Scientist: A phenylalanine on a helix of our target, the bacterial ferric uptake regulation protein, has several binder side chains gathered around it.
The target reads: MKFTLNPVEFFRILRLPVNLKAHFLGKEEKTFIEFLRRTGQKVTRARCLVLEEVYRHHDHFDAEALYQRLEKRRAGVSRATVYRTLSLLDRSGLVRKMDLGEARSLYEHVLGHPHHDHLICVSCGRIFEFEHPGIEEIQNQICAQHGFEMHSHTQQIFGRCRDCRAGRSPAETS
The starting binder reads: QPDEELSDEEIERLMRLAERMAKRLLKRGYSYEEAWSAAMRHIILMLYWGYSVADIEEEEAAAAAR

Predicted starting complex, target first:
Amino acid sequence: MKFTLNPVEFFRILRLPVNLKAHFLGKEEKTFIEFLRRTGQKVTRARCLVLEEVYRHHDHFDAEALYQRLEKRRAGVSRATVYRTLSLLDRSGLVRKMDLGEARSLYEHVLGHPHHDHLICVSCGRIFEFEHPGIEEIQNQICAQHGFEMHSHTQQIFGRCRDCRAGRSPAETS
Amino acid sequence: QPDEELSDEEIERLMRLAERMAKRLLKRGYSYEEAWSAAMRHIILMLYWGYSVADIEEEEAAAAAR
Repeated sequence: MKFTLNPVEFFRILRLPVNLKAHFLGKEEKTFIEFLRRTGQKVTRARCLVLEEVYRHHDHFDAEALYQRLEKRRAGVSRATVYRTLSLLDRSGLVRKMDLGEARSLYEHVLGHPHHDHLICVSCGRIFEFEHPGIEEIQNQICAQHGFEMHSHTQQIFGRCRDCRAGRSPAETS
Repeated sequence: QPDEELSDEEIERLMRLAERMAKRLLKRGYSYEEAWSAAMRHIILMLYWGYSVADIEEEEAAAAAR
């Protein structure tokens, strides 16, 4: 989680040794910067603004929605930079990309967000999170049967939500 | 490397830089708290990465000229 800084705190932080200055950075910031260094990428204000916006909300978003949020704030970040930075965030493990078919992808940040399986409505795009230990047990059994070491998994179920099956618009489901 | 503390002059330079960065973000619709926090955090990130004060000023000047 990020902490809001003010100028008095900033002045005090600047007097600290560099190792202690890093205490005031979030884990996502440190992880991203280290990834950029490892891969020869520059640390830029635009990339940091995208990271900050991604971690501001605990929701799912597509790249266009993220761009519109940054445009609404007048952040001065181009659409191309948003798309490229999301790719970097995905490669660094700071976001999880979910493909919804028809060349649409949704993202969610990873740190501070528990892993959940997803029900995805193909009609309205709503996502319902779920978690069931029995699913993980079956996944483990399958991995054992194949001699497979599981590092990670995701489960996505595509279908139609109750409202879309009933013919109701998403606005009526509030 | 060695415990290299920033001089008072270097701290003043970074404080002025943070203010300039924050003012640009304010003009773009960020709140006061968001603009200052973003500017200050970015400077801390660059210091952690090993950039000198002069490097940070140069990078931000190039970004501002864009």

Colleague: That is the target's Phe10, met by the binder's first two helices. All the structures and outcomes here come from computer prediction, without experimental confirmation.

Scientist: What does p.Tyr48Gly do in the binder's second helix?

Colleague: It is predicted to bind worse, with no reliable placement on the target. Tyr48 lies against the target's Ala22 and Leu25 and hydrogen-bonds to its Glu34. Glycine offers neither ring nor hydroxyl, and tends to loosen helices.

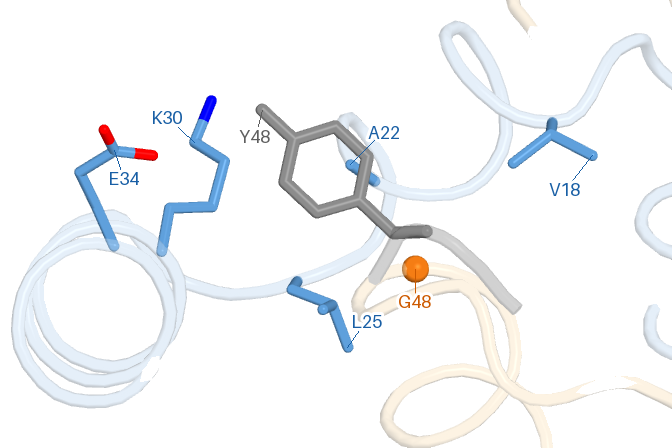
The p.Tyr48Gly swap by the target's Ala22, Leu25 and Glu34, with the old side chain gray, the new orange and target residues blue. Only one of the repeated predictions is pictured each time, with dashes for its possible hydrogen bonds; the text counts only contacts that most of the models share.

Scientist: And p.Lys27Tyr/p.Ile44Tyr?

Colleague: Predicted binding is worse, again without a dependable pose. Lys27 only grazes the target, but Ile44 nestles among its Phe10, Ile13, Lys21 and Leu25. Tyrosine may be too bulky there, though neither swap appears alone.

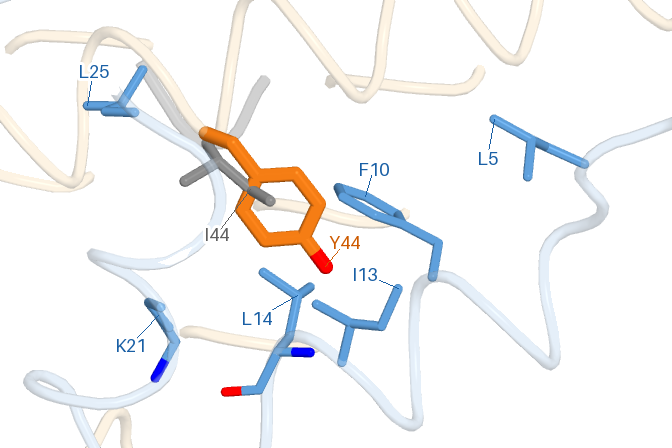
The p.Ile44Tyr swap among the target's Phe10, Ile13, Lys21 and Leu25.

Scientist: What about p.Ala38Leu/p.Ala63Glu, in the second and third helices?

Colleague: This variant is predicted to bind far better and becomes the best design so far. Both alanines hardly reach the target, whereas Leu38 rests against its Glu52 and Glu63 against its Arg45. The binder's Met46, Trp49 and Tyr51 also gain contacts with the target's Gln41–Val43 loop. Longer side chains plausibly close gaps, but the credit cannot be divided.

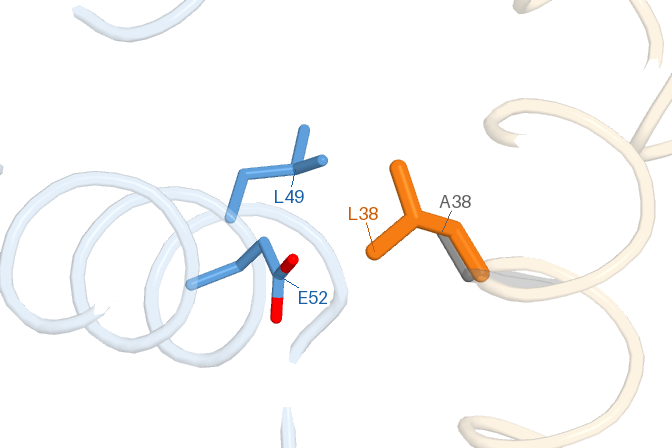
The p.Ala38Leu swap by the target's Leu49 and Glu52.

Scientist: Building on that, p.Leu6Glu/p.Leu14Glu/p.Tyr51Arg/p.Glu63Arg?

Colleague: It is predicted to bind far worse. Glutamates replace the leucines covering the target's nonpolar Leu14, Arg51 loses the tyrosine's hydrogen bond to the target's Val43 backbone, and Arg63 brings positive charge up to its Arg45. Any of these could hurt.

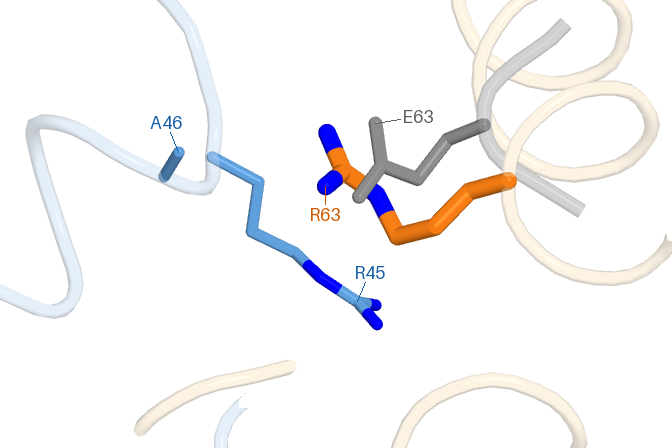
The p.Glu63Arg swap by the target's Arg45 and Ala46.

Scientist: How does p.Ile11Val/p.Tyr30Lys/p.Ala39Val/p.His42Phe fare?

Colleague: Far worse, by prediction. Val11, Val39 and Phe42 keep the same neighbors. Lys30, however, replaces a ring lying against the target's Arg73 with a positive charge near both Arg73 and Arg56. Repulsion may contribute, as may the lost hydrogen bonds to the target's Gln41–Val43 loop.

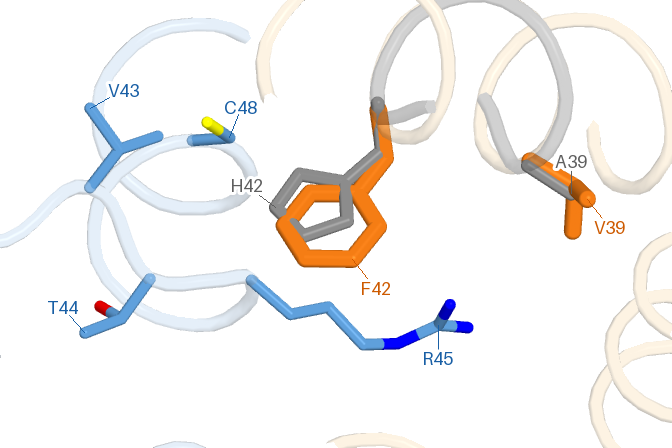
The p.His42Phe and p.Ala39Val swaps by the target's Thr44, Arg45 and Cys48.

Scientist: And p.Glu4Asp/p.Glu34Arg/p.Glu60Asp/p.Glu63Leu?

Colleague: That variant is expected to bind worse. The binder's Glu34 forms salt bridges with the target's Arg56 and Arg73; arginine pairs with the target's Glu52 instead, but probably suffers beside those positive charges. Asp4 also lets go of the target's Val18, while Asp60 and Leu63 stay on its Arg45.

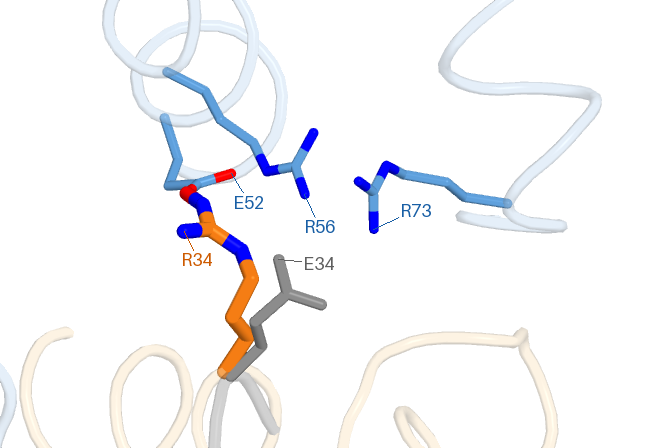
The p.Glu34Arg swap by the target's Glu52, Arg56 and Arg73.

Scientist: What happens with p.Tyr51Phe, in the loop after the second helix?

Colleague: The prediction is worse binding. Without the hydroxyl, the hydrogen bond to the target's Val43 backbone goes, and the ring has no lasting contact. The binder's Trp49 and Glu59 lose their bonds to that loop too, suggesting the hydroxyl steadies the neighborhood.

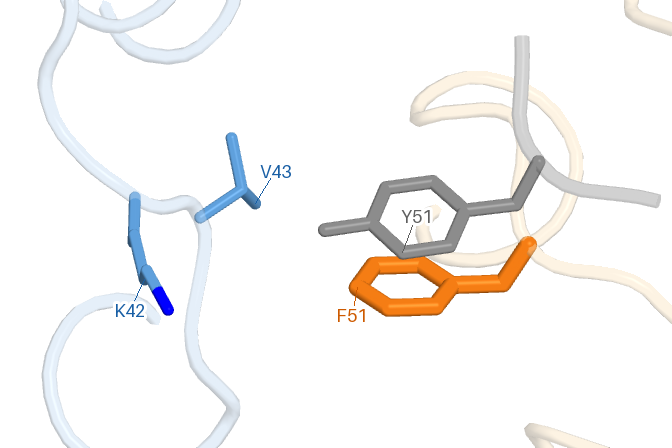
The p.Tyr51Phe swap by the target's Lys42 and Val43.

Scientist: Take p.Glu4Trp/p.Met15Val/p.Ser37Met/p.Ala39Asp.

Colleague: It is predicted to bind far worse, and its placement is too uncertain to read new contacts. Met15 spans the target's Pro7, Phe10, Phe11 and Leu14, which short, branched valine may struggle to cover. The other swaps, at lighter contacts, could also matter.

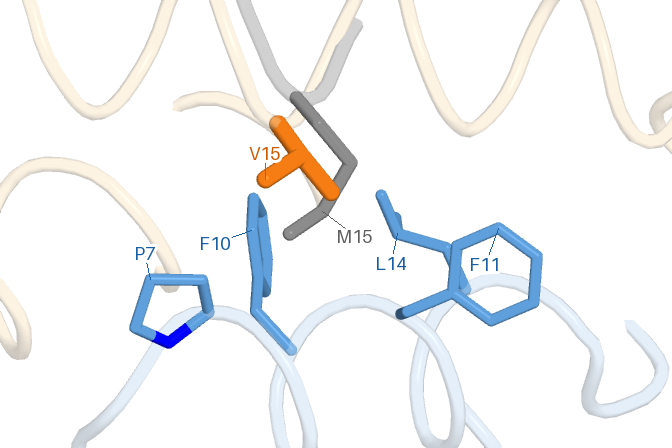
The p.Met15Val swap by the target's Pro7, Phe10, Phe11 and Leu14.

Scientist: And p.Leu25His/p.Glu63Asp?

Colleague: Predicted binding is about the same, so neither swap is kept. The binder's position 25 remains peripheral. Asp63 gains a salt bridge with the target's Arg45, but the binder's Glu59 and Glu60 lose theirs, which may cancel the benefit.

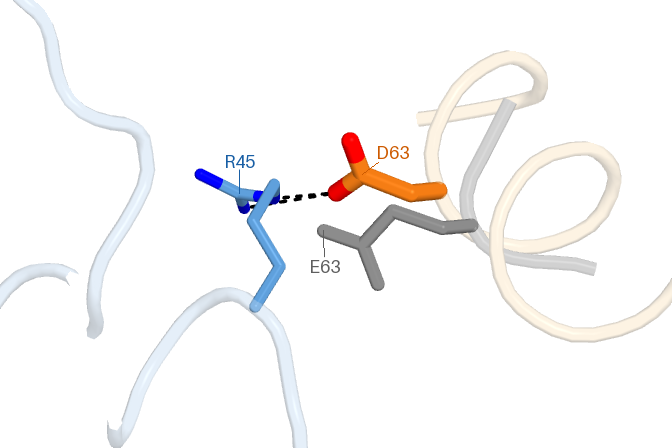
The p.Glu63Asp swap by the target's Arg45.

Scientist: What of p.Glu34Asp/p.His42Gln/p.Tyr48Asp/p.Trp49Ala?

Colleague: Together they are predicted to bind worse. Asp34 keeps its salt bridges, and Gln42 still meets the target's Arg45. But Asp48 retains only the target's Leu25, and Ala49 gives up the tryptophan's packing on its Arg37 and Val43. Losing those broad rings seems the likeliest cause.

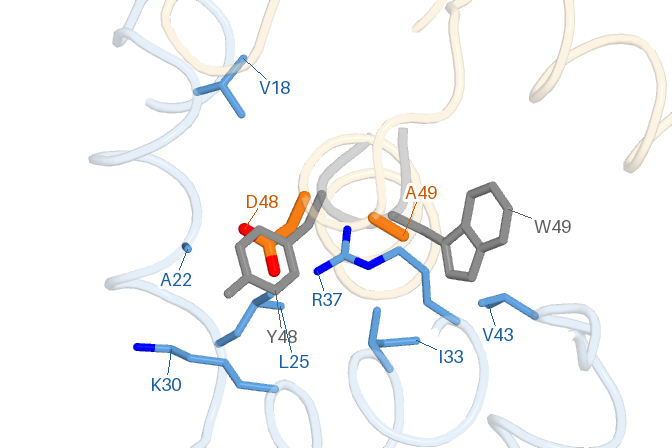
The p.Tyr48Asp and p.Trp49Ala swaps by the target's Leu25, Ile33, Arg37 and Val43.

Scientist: How about p.Leu25Ile/p.Tyr51Arg?

Colleague: Binding comes out worse in the prediction. Ile25, like leucine, only skims the target. Arg51 fails to hold the target's Val43, and the neighboring bonds to its Gln41 and Lys42 disappear, echoing phenylalanine at this position.

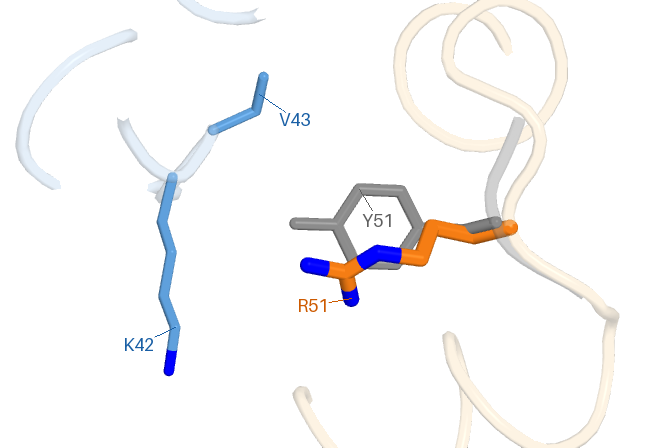
The p.Tyr51Arg swap by the target's Lys42 and Val43.

Scientist: And p.Glu4Gln/p.Leu6Met/p.Glu34Ala/p.Leu47Thr?

Colleague: This one is predicted to bind far worse, with no trustworthy arrangement of the pair. Alanine cannot bridge the target's Arg56 and Arg73, and threonine has less reach than Leu47 toward its Lys21. Contacts with its Val18 and Leu14 may suffer too, so the cause stays uncertain.

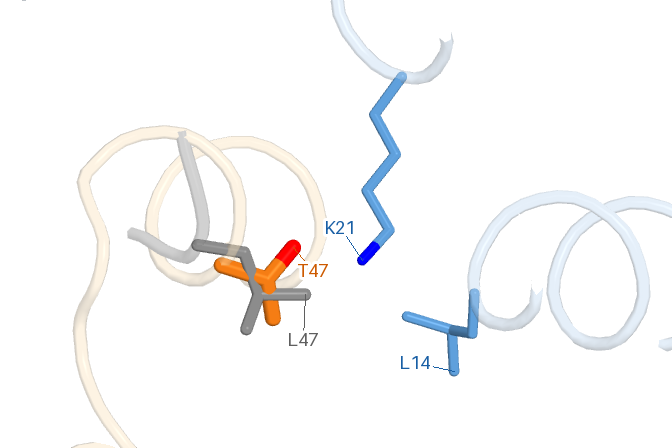
The p.Leu47Thr swap by the target's Leu14 and Lys21.

Scientist: What does p.Ala39Trp/p.Ile44Leu give?

Colleague: Essentially unchanged predicted binding, and it is not carried forward. Trp39 finds no stable partner. Leu44 drops the target's Lys21 but keeps its Phe10, Ile13 and Leu25, so that hollow seems to accept another aliphatic side chain of equal size.

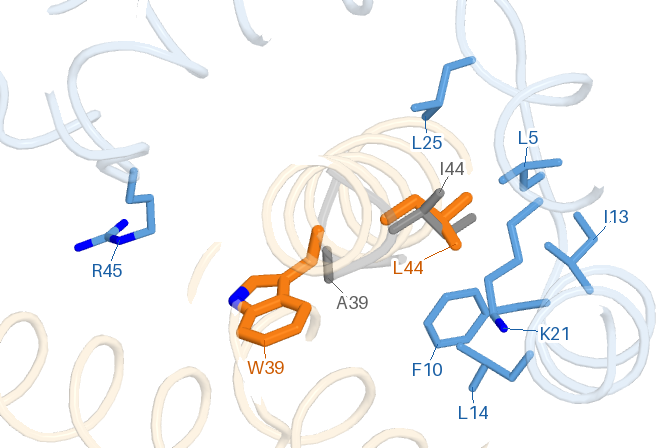
The p.Ile44Leu and p.Ala39Trp swaps with the target's Phe10, Ile13, Leu25 and Arg45.

Scientist: And p.Ala18Val/p.Glu34Gln?

Colleague: The pair is expected to bind worse. Val18 still touches the target's Phe10, while Gln34 trades the salt bridges for a hydrogen bond to its Arg73. The missing charge is a likely cost, although valine could also crowd the site.

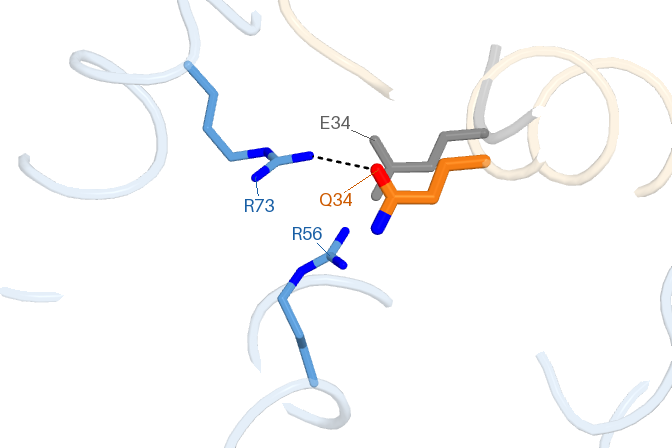
The p.Glu34Gln swap by the target's Arg56 and Arg73.

Scientist: What about p.Leu45Met, in the second helix?

Colleague: It is predicted to bind better and becomes the best design so far. Methionine keeps leucine's contacts with the target's Leu25, Glu29 and Ile33 and extends to its Cys48. The binder's Tyr48 and Trp49 gain packing as well. A longer, flexible chain apparently fills this space more fully.

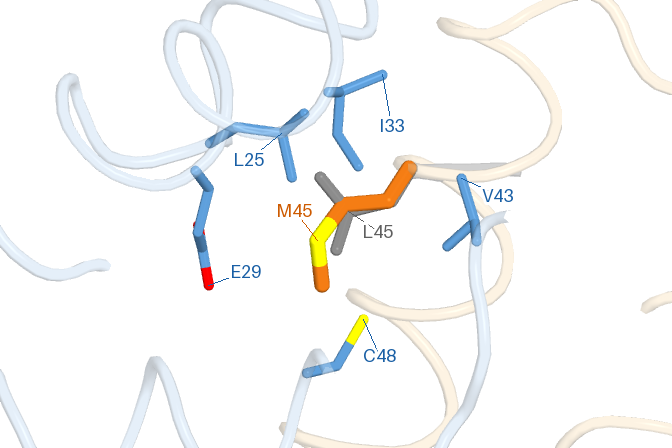
The p.Leu45Met swap among the target's Leu25, Glu29, Ile33 and Cys48.

Scientist: On that background, p.Glu34Asp alone?

Colleague: Predicted binding holds about level, and glutamate stays. Aspartate bridges the same target residues, Arg56 and Arg73, suggesting that charge matters more than length here.

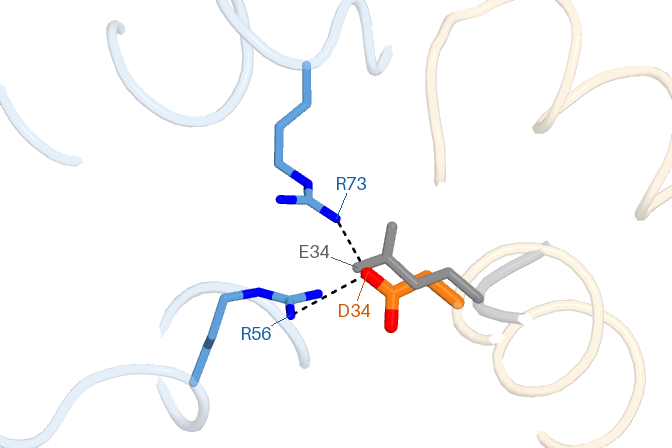
The p.Glu34Asp swap by the target's Arg56 and Arg73.

Scientist: And p.Asp8Glu/p.Ile11Thr/p.Met40Gln/p.His42Gln?

Colleague: This variant is predicted to bind better, making it the best design so far. Gln40 keeps methionine's packing on the target's Leu5 and Phe10 and adds a hydrogen bond to the Leu5 backbone. Gln42 shifts from histidine's place on the target's Val43 and Thr44 to a hydrogen bond with its Arg45. Thr11 preserves isoleucine's contacts, while Glu8 loses the salt bridge to the target's Arg15. The amides may help, but Gln42 also appeared in a weaker variant, and no swap is isolated.

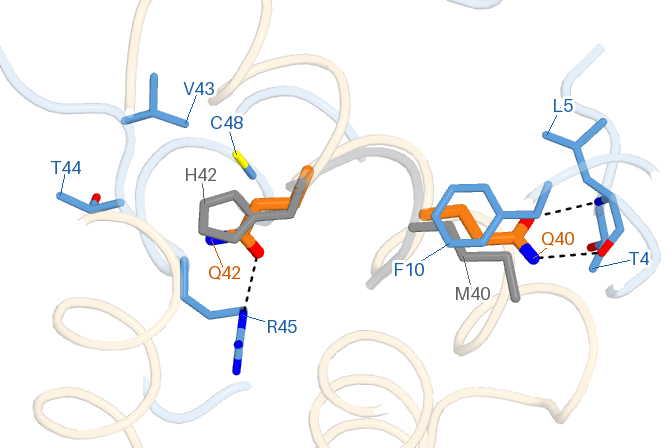
The p.Met40Gln and p.His42Gln swaps by the target's Leu5, Phe10, Arg45 and Cys48.

Scientist: From there, p.Glu8Asp/p.Tyr30Gln/p.Glu33Lys/p.Leu47Arg?

Colleague: It is predicted to bind worse. Asp8 regains its salt bridge, and Lys33 keeps a backbone hydrogen bond to the target's Thr4. However, Gln30 exchanges ring packing on the target's Leu49 and Arg73 for a hydrogen bond to the Arg73 backbone, and Arg47 places positive charge beside its Lys21. Either might outweigh the restored bridge.

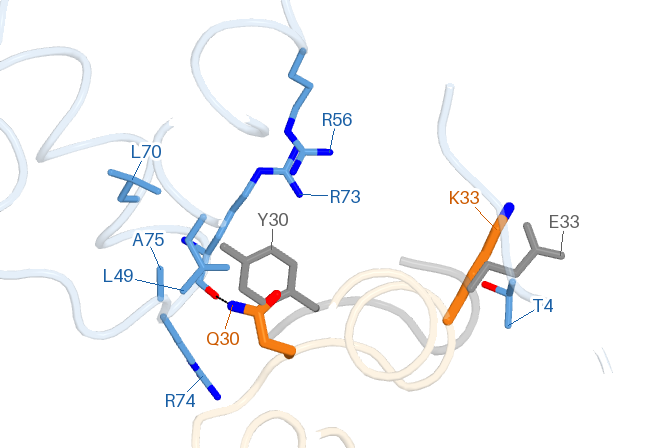
The p.Tyr30Gln and p.Glu33Lys swaps by the target's Thr4, Leu49 and Arg73.

Scientist: Which design comes out best overall?

Colleague: The one carrying p.Asp8Glu/p.Ile11Thr/p.Ala38Leu/p.Met40Gln/p.His42Gln/p.Leu45Met/p.Ala63Glu. It is predicted to bind far better than the start, with a confidently modelled interface.
Its sequence is: QPDEELSEEETERLMRLAERMAKRLLKRGYSYEEAWSLAQRQIIMMLYWGYSVADIEEEEAAEAAR

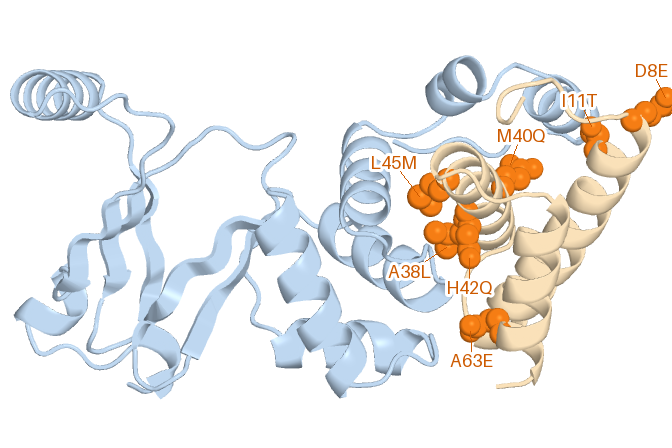
The final complex, with the target pale blue, the binder pale orange and side chains that differ from the start as orange spheres.

Scientist: So what does this target want from a binder?

Colleague: The predictions favor nonpolar cover for the target's Phe10, Leu14 and Leu25, supplied by the binder's Leu6, Leu14, Met15 and an isoleucine or leucine at 44, with Met45 reaching the target's Cys48. They favor the binder's rings, Tyr48 and Trp49, around the target's Ile33, and Tyr51 with its hydroxyl on the target's Val43 backbone.

Around that core, they favor an acid at binder position 34 for the target's Arg56 and Arg73, and acids on the third helix facing its Lys42 and Arg45. The binder's Leu38, Gln40 and Gln42 are supported only as parts of combinations.

They argue against stripping those rings or that hydroxyl and, less firmly because the swaps come in groups, against tyrosine at binder position 44, neutralizing position 34, or putting positive charge at 30, 34, 47 or 63, where the target is already positive.